# Fitting a helical minibinder to an acidic site on a DUF1380 protein

An acidic surface interrupted by nonpolar patches poses a double problem: a binder must cover the oily parts without stranding nearby carboxylates away from water or a countercharge. The target here, a DUF1380 domain-containing protein from Pseudomonadota, presented such a site.

Target sequence: MYGTTEALCAALTEQYKPDEPLALIVWTKEDVQDCLAEYHVTEIMAARIVALIDSLDDKHVCGVGEDTLVCILENLREEEAWHRQISVPAAALKNVLALAGEFMRLEDIQGGEGAAARNYPDEARALDALRKTLGK

Starting minibinder, with 78 residues in three helices: NRRQRRRNARIALAIFRRMKRLIKRIKRSGRATPFEMRRLKRAARDFFWNLLQGASMADLERLYEQFMRLYEKYMRRQ

Computed backbone of the complex, before any changes:
């Protein structure tokens, strides 16, 4: 469960018998920042991570430790980076895409037709999107 | 049911731990470039993320196969 202290207290009372013994593990944004100190997590990002802890499946098996928190952080950062827009010189981008295209061609030669897309699906999707942006 | 989901999660977690061991093995071997290391680590992270999101065992097996294809490719170094 996730929420304010007041909301969580109400939810616990509603869901459990008054005399049922429970173990409660609490994660605050400060706890997330401390656990992930080497990743320089902002307060805003730490709050997003705390909110996502409740939505995770099989928490009792996988645990909510450093591996789990790092996984959440890295996926959130990658999602943000994917949508960030920047301006780049078109000619420079075209030259880099040609080099990346040559890499993908060589991967297909080595691994057979379709190997590049199977091994590097995100990169193939990115190449397609950037080529469309350049118009040809 | 809940018991089956928990058993599947334990199996998947063991697979993730194996992926981490394989990443350490290829790192110690010196066979993987920095790019290849990042790609293997990302593939292992994608597996674990999907496990945490409740993905089916079929989806997790597919992600493990993708990791293993890259691992075997990079261990052979072409």
């Amino acid at each position: 469960m996730y929420g304010t202290t007041e909301a969580l207290c109400a939810a616990l009372t509603e869901q459990y018998k008054p005399d049922e013994p429970l173990a409660l593990i609490v994660w605050t944004k400060e706890d997330v920042q401390d656990c992930l100190a080497e990743y320089h997590v902002t307060e805003i990002m730490a709050a997003r991570i705390v909110a996502l802890i409740d939505s995770l499946d099989d928490k009792h098996v996988c645990g909510v430790g450093e591996d789990t928190l790092v996984c959440i952080l890295e996926n959130l950062r990658e999602e943000e980076a994917w949508h960030r827009q920047i301006s780049v010189p078109a000619a420079a981008l075209k030259n880099v895409l040609a080099l990346a295209g040559e890499f993908m061609r060589l991967e297909d030669i080595q691994g057979g037709e379709g190997a590049a897309a199977r091994n590097y699906p995100d990169e193939a999707r990115a190449l397609d999107a950037l080529r469309k942006t350049l118009g040809k | 049911n809940r018991r089956q989901r928990r058993r599947n999660a334990r199996i998947a977690l063991a697979i993730f731990r194996r992926m981490k061991r394989l990443i350490k093995r290829i790192k110690r071997s010196g066979r993987a470039t920095p790019f290849e290391m990042r790609r293997l680590k990302r593939a292992a992270r994608d597996f674990f993320w999907n496990l945490l999101q409740g993905a089916s065992m079929a989806d997790l097996e597919r992600l493990y196969e993708q990791f293993m294809r890259l691992y075997e490719k990079y261990m052979r170094r072409q």

All structures and changes in binding described here came from computational prediction, not from experiment.

The binder's first helix lay across target V61, its second ran along the target helix bearing C71, and its third reached target Y120. Each step mutated the reference, meaning the best binder so far, and was compared with it.

## Step 1: N8D and Q66R

Together, N8D in helix 1 and Q66R in helix 3 were expected to enhance affinity, and this design became the reference. Binder Q66 had only grazed target R118, N119 and P121, whereas the longer arginine rested against P121. Position 8 made no lasting contact in either form, so R66 seemed the likelier contributor, although the pair was not separated.

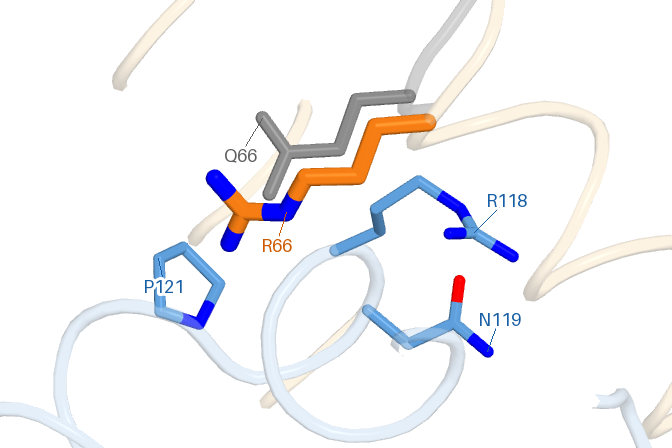
Binder Q66R beside target R118, N119 and P121, with the old side chain gray, the new one orange and target residues blue. These views use one predicted model apiece and draw its polar contacts as dashes; the text follows the consensus of the predictions, so the two can differ.

## Step 2: R45I

With R45I in helix 2, the binder was predicted to bind more weakly, and the mutation was dropped. Arginine had formed salt bridges with target E74 and E78 and a hydrogen bond to N75. Isoleucine could offer neither kind of bond, and its new contact with target C71 apparently did not compensate.

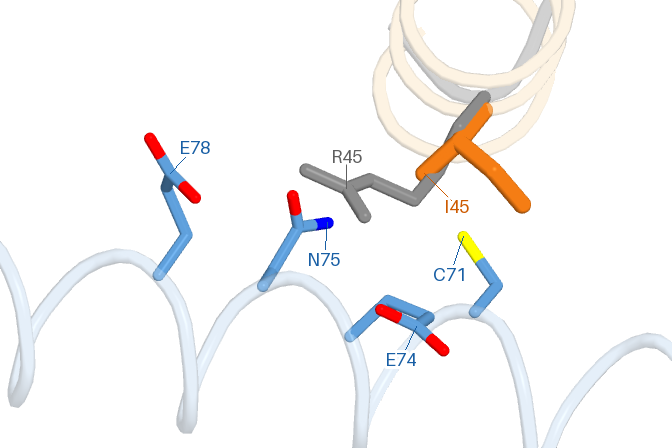
Binder R45I among target C71, E74, N75 and E78.

## Step 3: R10I and R45K

Pairing R10I in helix 1 with R45K was expected to reduce affinity, so the reference stood. Lysine preserved contact with target E74, N75 and E78 but lost the E74 salt bridge. Binder R10 had leaned on target V61, which the shorter isoleucine scarcely reached. Either loss could have mattered.

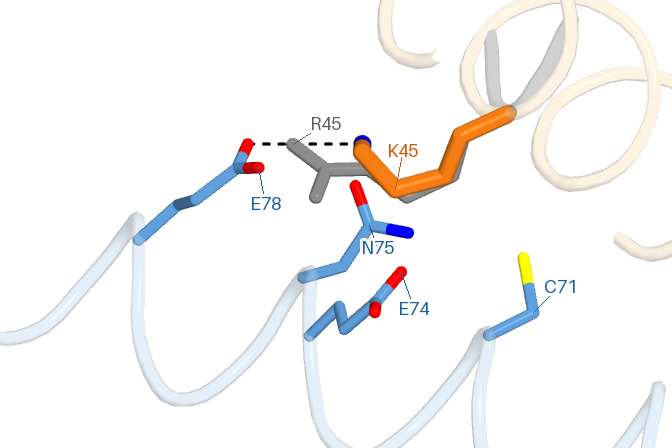
Binder R45K with target C71, E74, N75 and E78.

## Step 4: R39V

The helix 2 variant R39V was predicted to bind more tightly and became the reference. Valine gave up arginine's salt bridge to target E123 but stayed against Y120, while binder R66 gained a hydrogen bond to the backbone of target N119. A compact nonpolar group may have suited the aromatic ring at less cost than immobilizing a long, flexible arginine.

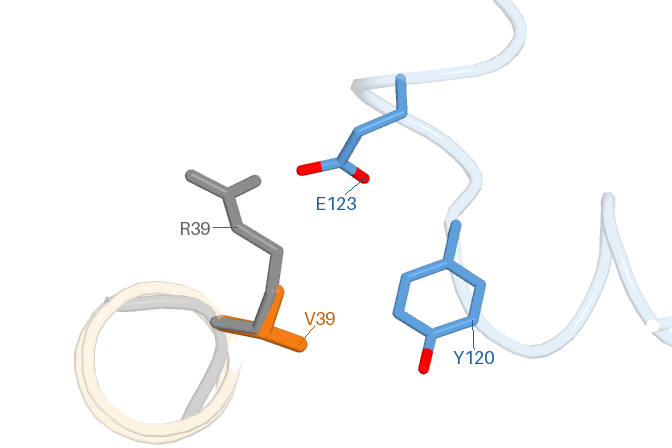
Binder R39V next to target Y120 and E123.

## Step 5: R5K and R6E

Introducing R5K and R6E near the start of helix 1 left predicted affinity essentially unchanged, and neither was kept. Position 5 still only brushed target D58. Glutamate at position 6 lay against target V61 as arginine had, suggesting that this contact used the side chain's methylene groups regardless of charge.

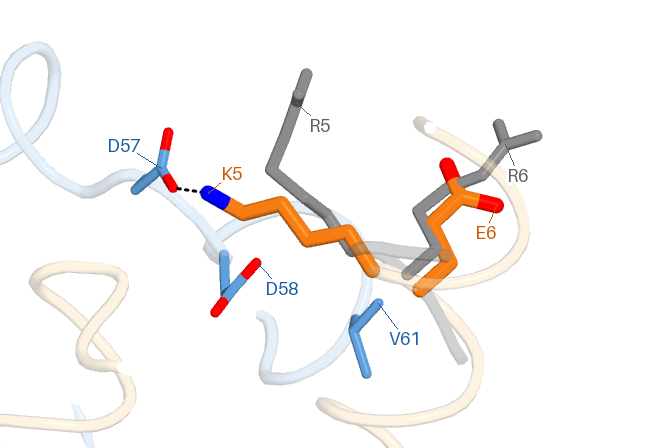
Binder R5K and R6E near target D57, D58 and V61.

## Step 6: R6E

On its own, R6E was expected neither to enhance nor to reduce affinity, leaving the reference in place. Contact with target V61 survived. Binder L52 picked up a contact with target L56 and a backbone hydrogen bond with D58, without evident benefit.

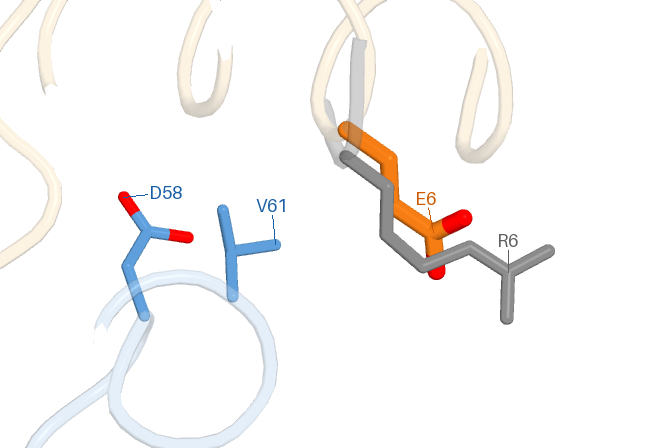
Binder R6E beside target D58 and V61.

## Step 7: W49H

Weaker binding was predicted for W49H in helix 2, which was discarded. Tryptophan's broad ring system had covered target C71, I72 and N75. Histidine still met C71 and formed a hydrogen bond to N75, but no longer reached I72. The lost nonpolar coverage probably outweighed the polar gain.

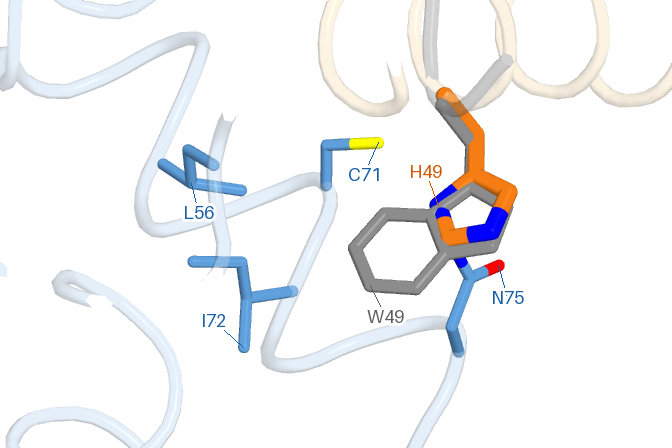
Binder W49H with target L56, C71, I72 and N75.

## Step 8: R5K

R5K alone was predicted to bind about as tightly as the reference and was not adopted. Lysine formed a salt bridge with target D57, where arginine had merely skimmed D58. Ion pairs at an interface's edge often yield little, because water already solvates both partners, and that may have applied here.

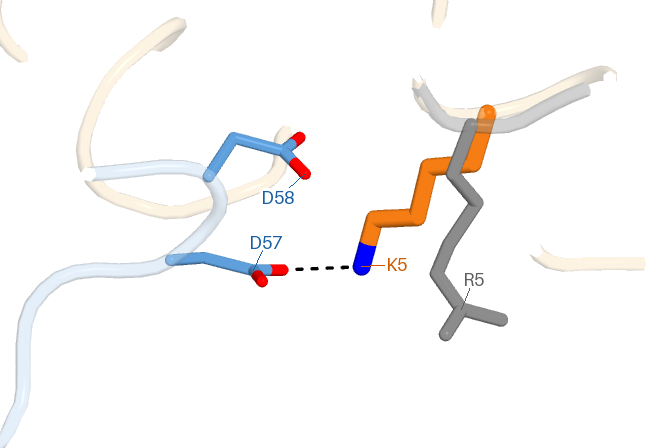
Binder R5K near target D57 and D58.

## Step 9: R6E and R18E

Two charge reversals in helix 1, R6E and R18E, made no appreciable difference to expected affinity and were set aside. Binder E6 now only grazed target V61, and position 18 had no stable partner before or after. Despite the site's acidity, some of the binder's positive charge appeared dispensable.

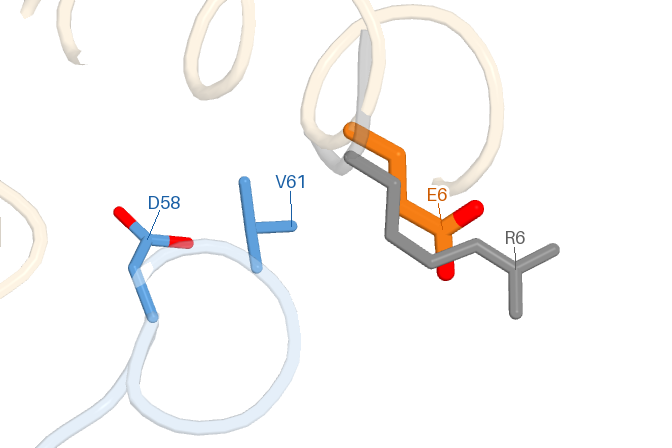
Binder R6E alongside target D58 and V61.

## Step 10: V39A

Predicted affinity held steady with V39A, so valine stayed. Alanine made only marginal contact with target Y120, while binder F35 gained contact with target F103. This tolerance suggested that step 4 owed more to removing arginine than to valine's particular fit.

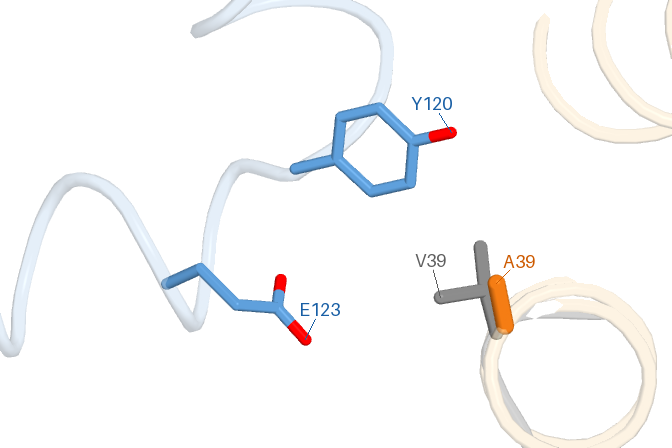
Binder V39A next to target Y120 and E123.

## Step 11: R45K

By itself, R45K was expected to leave affinity much the same, and arginine was retained. Lysine again lost the salt bridge to target E74 but kept the one to E78 and the hydrogen bond to N75, which isoleucine could not do. This pointed to R10I as the likelier liability in step 3, although that step preceded R39V.

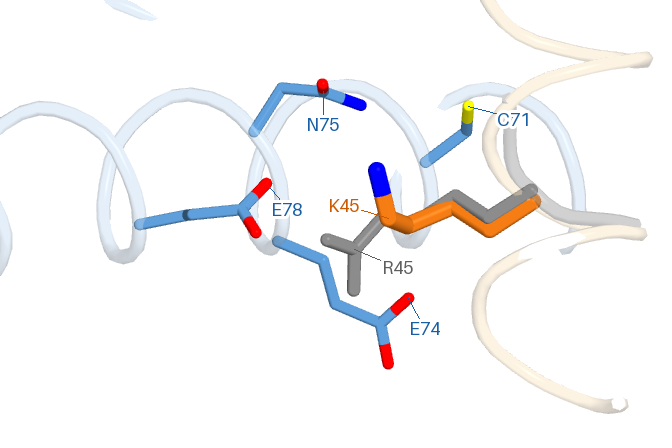
Binder R45K among target C71, E74, N75 and E78.

## Step 12: F47Y

Adding a hydroxyl through F47Y in helix 2 had no clear effect on predicted affinity and was not carried forward. Unlike its binder neighbours F48 and W49, position 47 did not steadily engage the target with either ring.

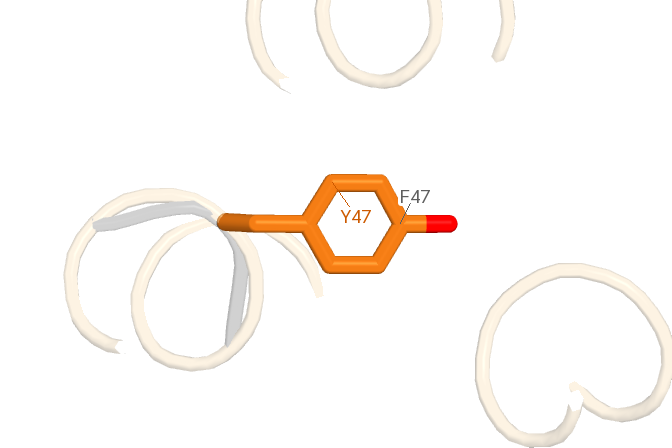
Binder F47Y, with no target residue near enough to draw.

## Step 13: E61R

The helix 3 mutant E61R was predicted to bind much like the reference, which remained in place. Neither side chain found a lasting partner on the target. As in step 9, changing charge away from the contact surface seemed to matter little.

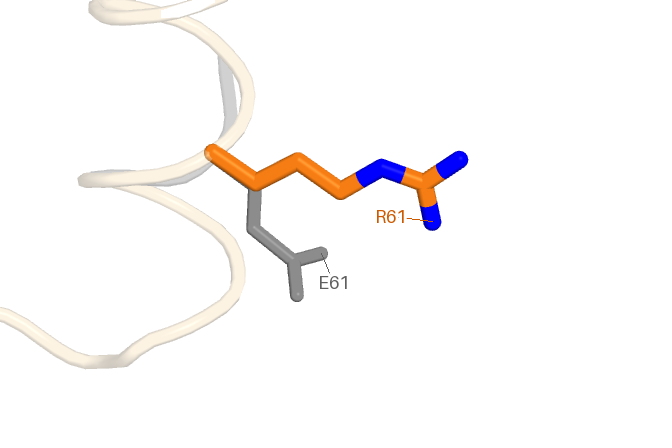
Binder E61R, with no target residue within drawing range.

## Step 14: Q53N and R66I

The combination of Q53N in helix 2 and R66I was expected to reduce affinity and was rejected. Position 53 remained loosely associated with the target loop around L56 and D57. Binder R66 had donated hydrogen bonds to the backbone of target R118 and N119 and rested on P121, and isoleucine lost all of these. That was the more plausible cause, though Q53N could not be excluded.

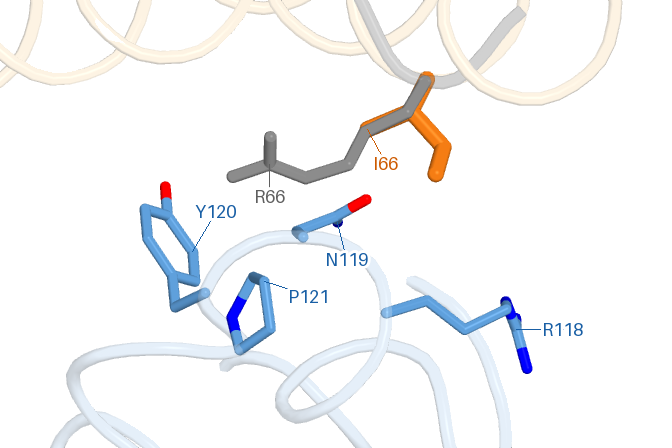
Binder R66I beside target R118, N119, Y120 and P121.

## Step 15: D8N and R66Q

Restoring two starting residues with D8N and R66Q gave a design predicted to bind more weakly, so D8 and R66 stayed. Glutamine kept the hydrogen bond to the backbone of target R118 but lost the N119 bond and the P121 contact. Position 8 again lacked a steady partner. The result supported a role for arginine's reach, without isolating it.

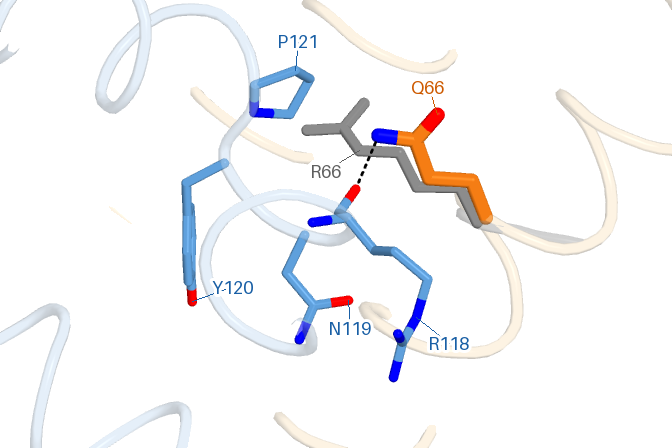
Binder R66Q with target R118, N119, Y120 and P121.

## Step 16: K20F and L52D

K20F in helix 1 together with L52D in helix 2 was expected to reduce affinity sharply, and both were discarded. Binder L52 had nestled against target C62, T68 and C71. Aspartate abandoned that patch and placed a negative charge near target D57. Phenylalanine at position 20 traded a salt bridge with target D67 for contacts with E66, D67 and V70, while binder R6 and A9 lost their hold on target V61. Replacing an enclosed leucine with a carboxylate looked especially costly, but both mutations may have contributed.

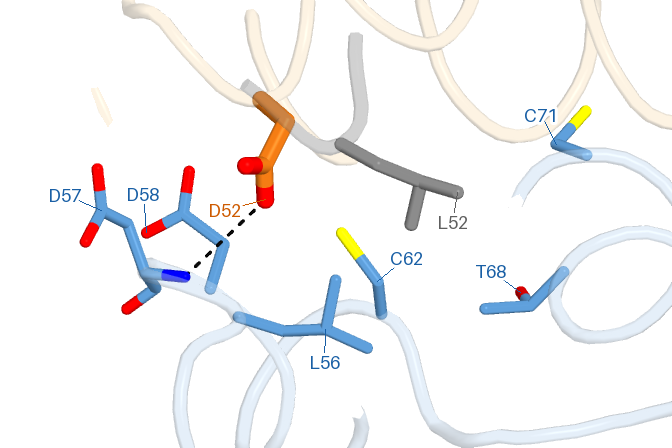
Binder L52D among target L56, D57, D58, C62, T68 and C71.

## The resulting design

The best design overall carried N8D, R39V and Q66R. It was predicted to bind more tightly than the starting binder, and its interface was modelled with confidence.

Final sequence: NRRQRRRDARIALAIFRRMKRLIKRIKRSGRATPFEMRVLKRAARDFFWNLLQGASMADLERLYERFMRLYEKYMRRQ

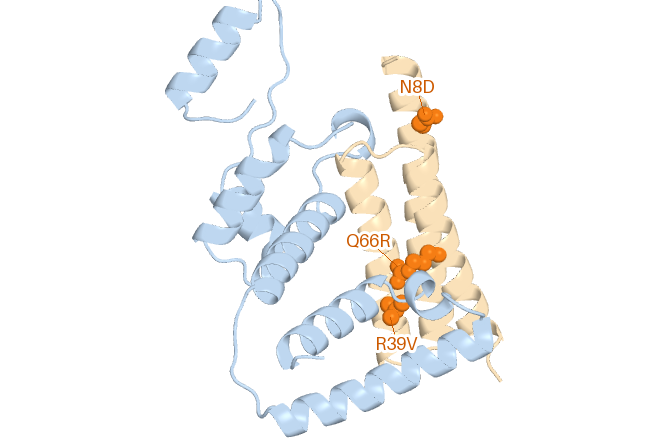
The whole final complex, with the target pale blue, the binder pale orange and the side chains changed by N8D, R39V and Q66R as orange spheres.

## What this target wants from a binder

The predictions favored a bulky nonpolar centre on helix 2, where binder F48, W49 and L52 surrounded target C71, although only W49 was probed alone. Beside it, position 45 called for a long cation, arginine or lysine, able to reach target N75 and E78. Binder positions 6, 9, 10 and 13 covered target V61, with either charge tolerated at 6.

Near target Y120, the models preferred a small nonpolar residue, valine or alanine, over arginine at binder position 39. They also favored arginine at 66, introduced alongside D8, where it reached the target backbone and P121.

The changes to avoid, by these predictions, were shrinking W49 to histidine, making position 45 nonpolar, and probably shortening R10 or R66 or putting an acid at 52. Charge changes at the periphery made little computed difference, so positive residues were best judged by the specific partners they could reach.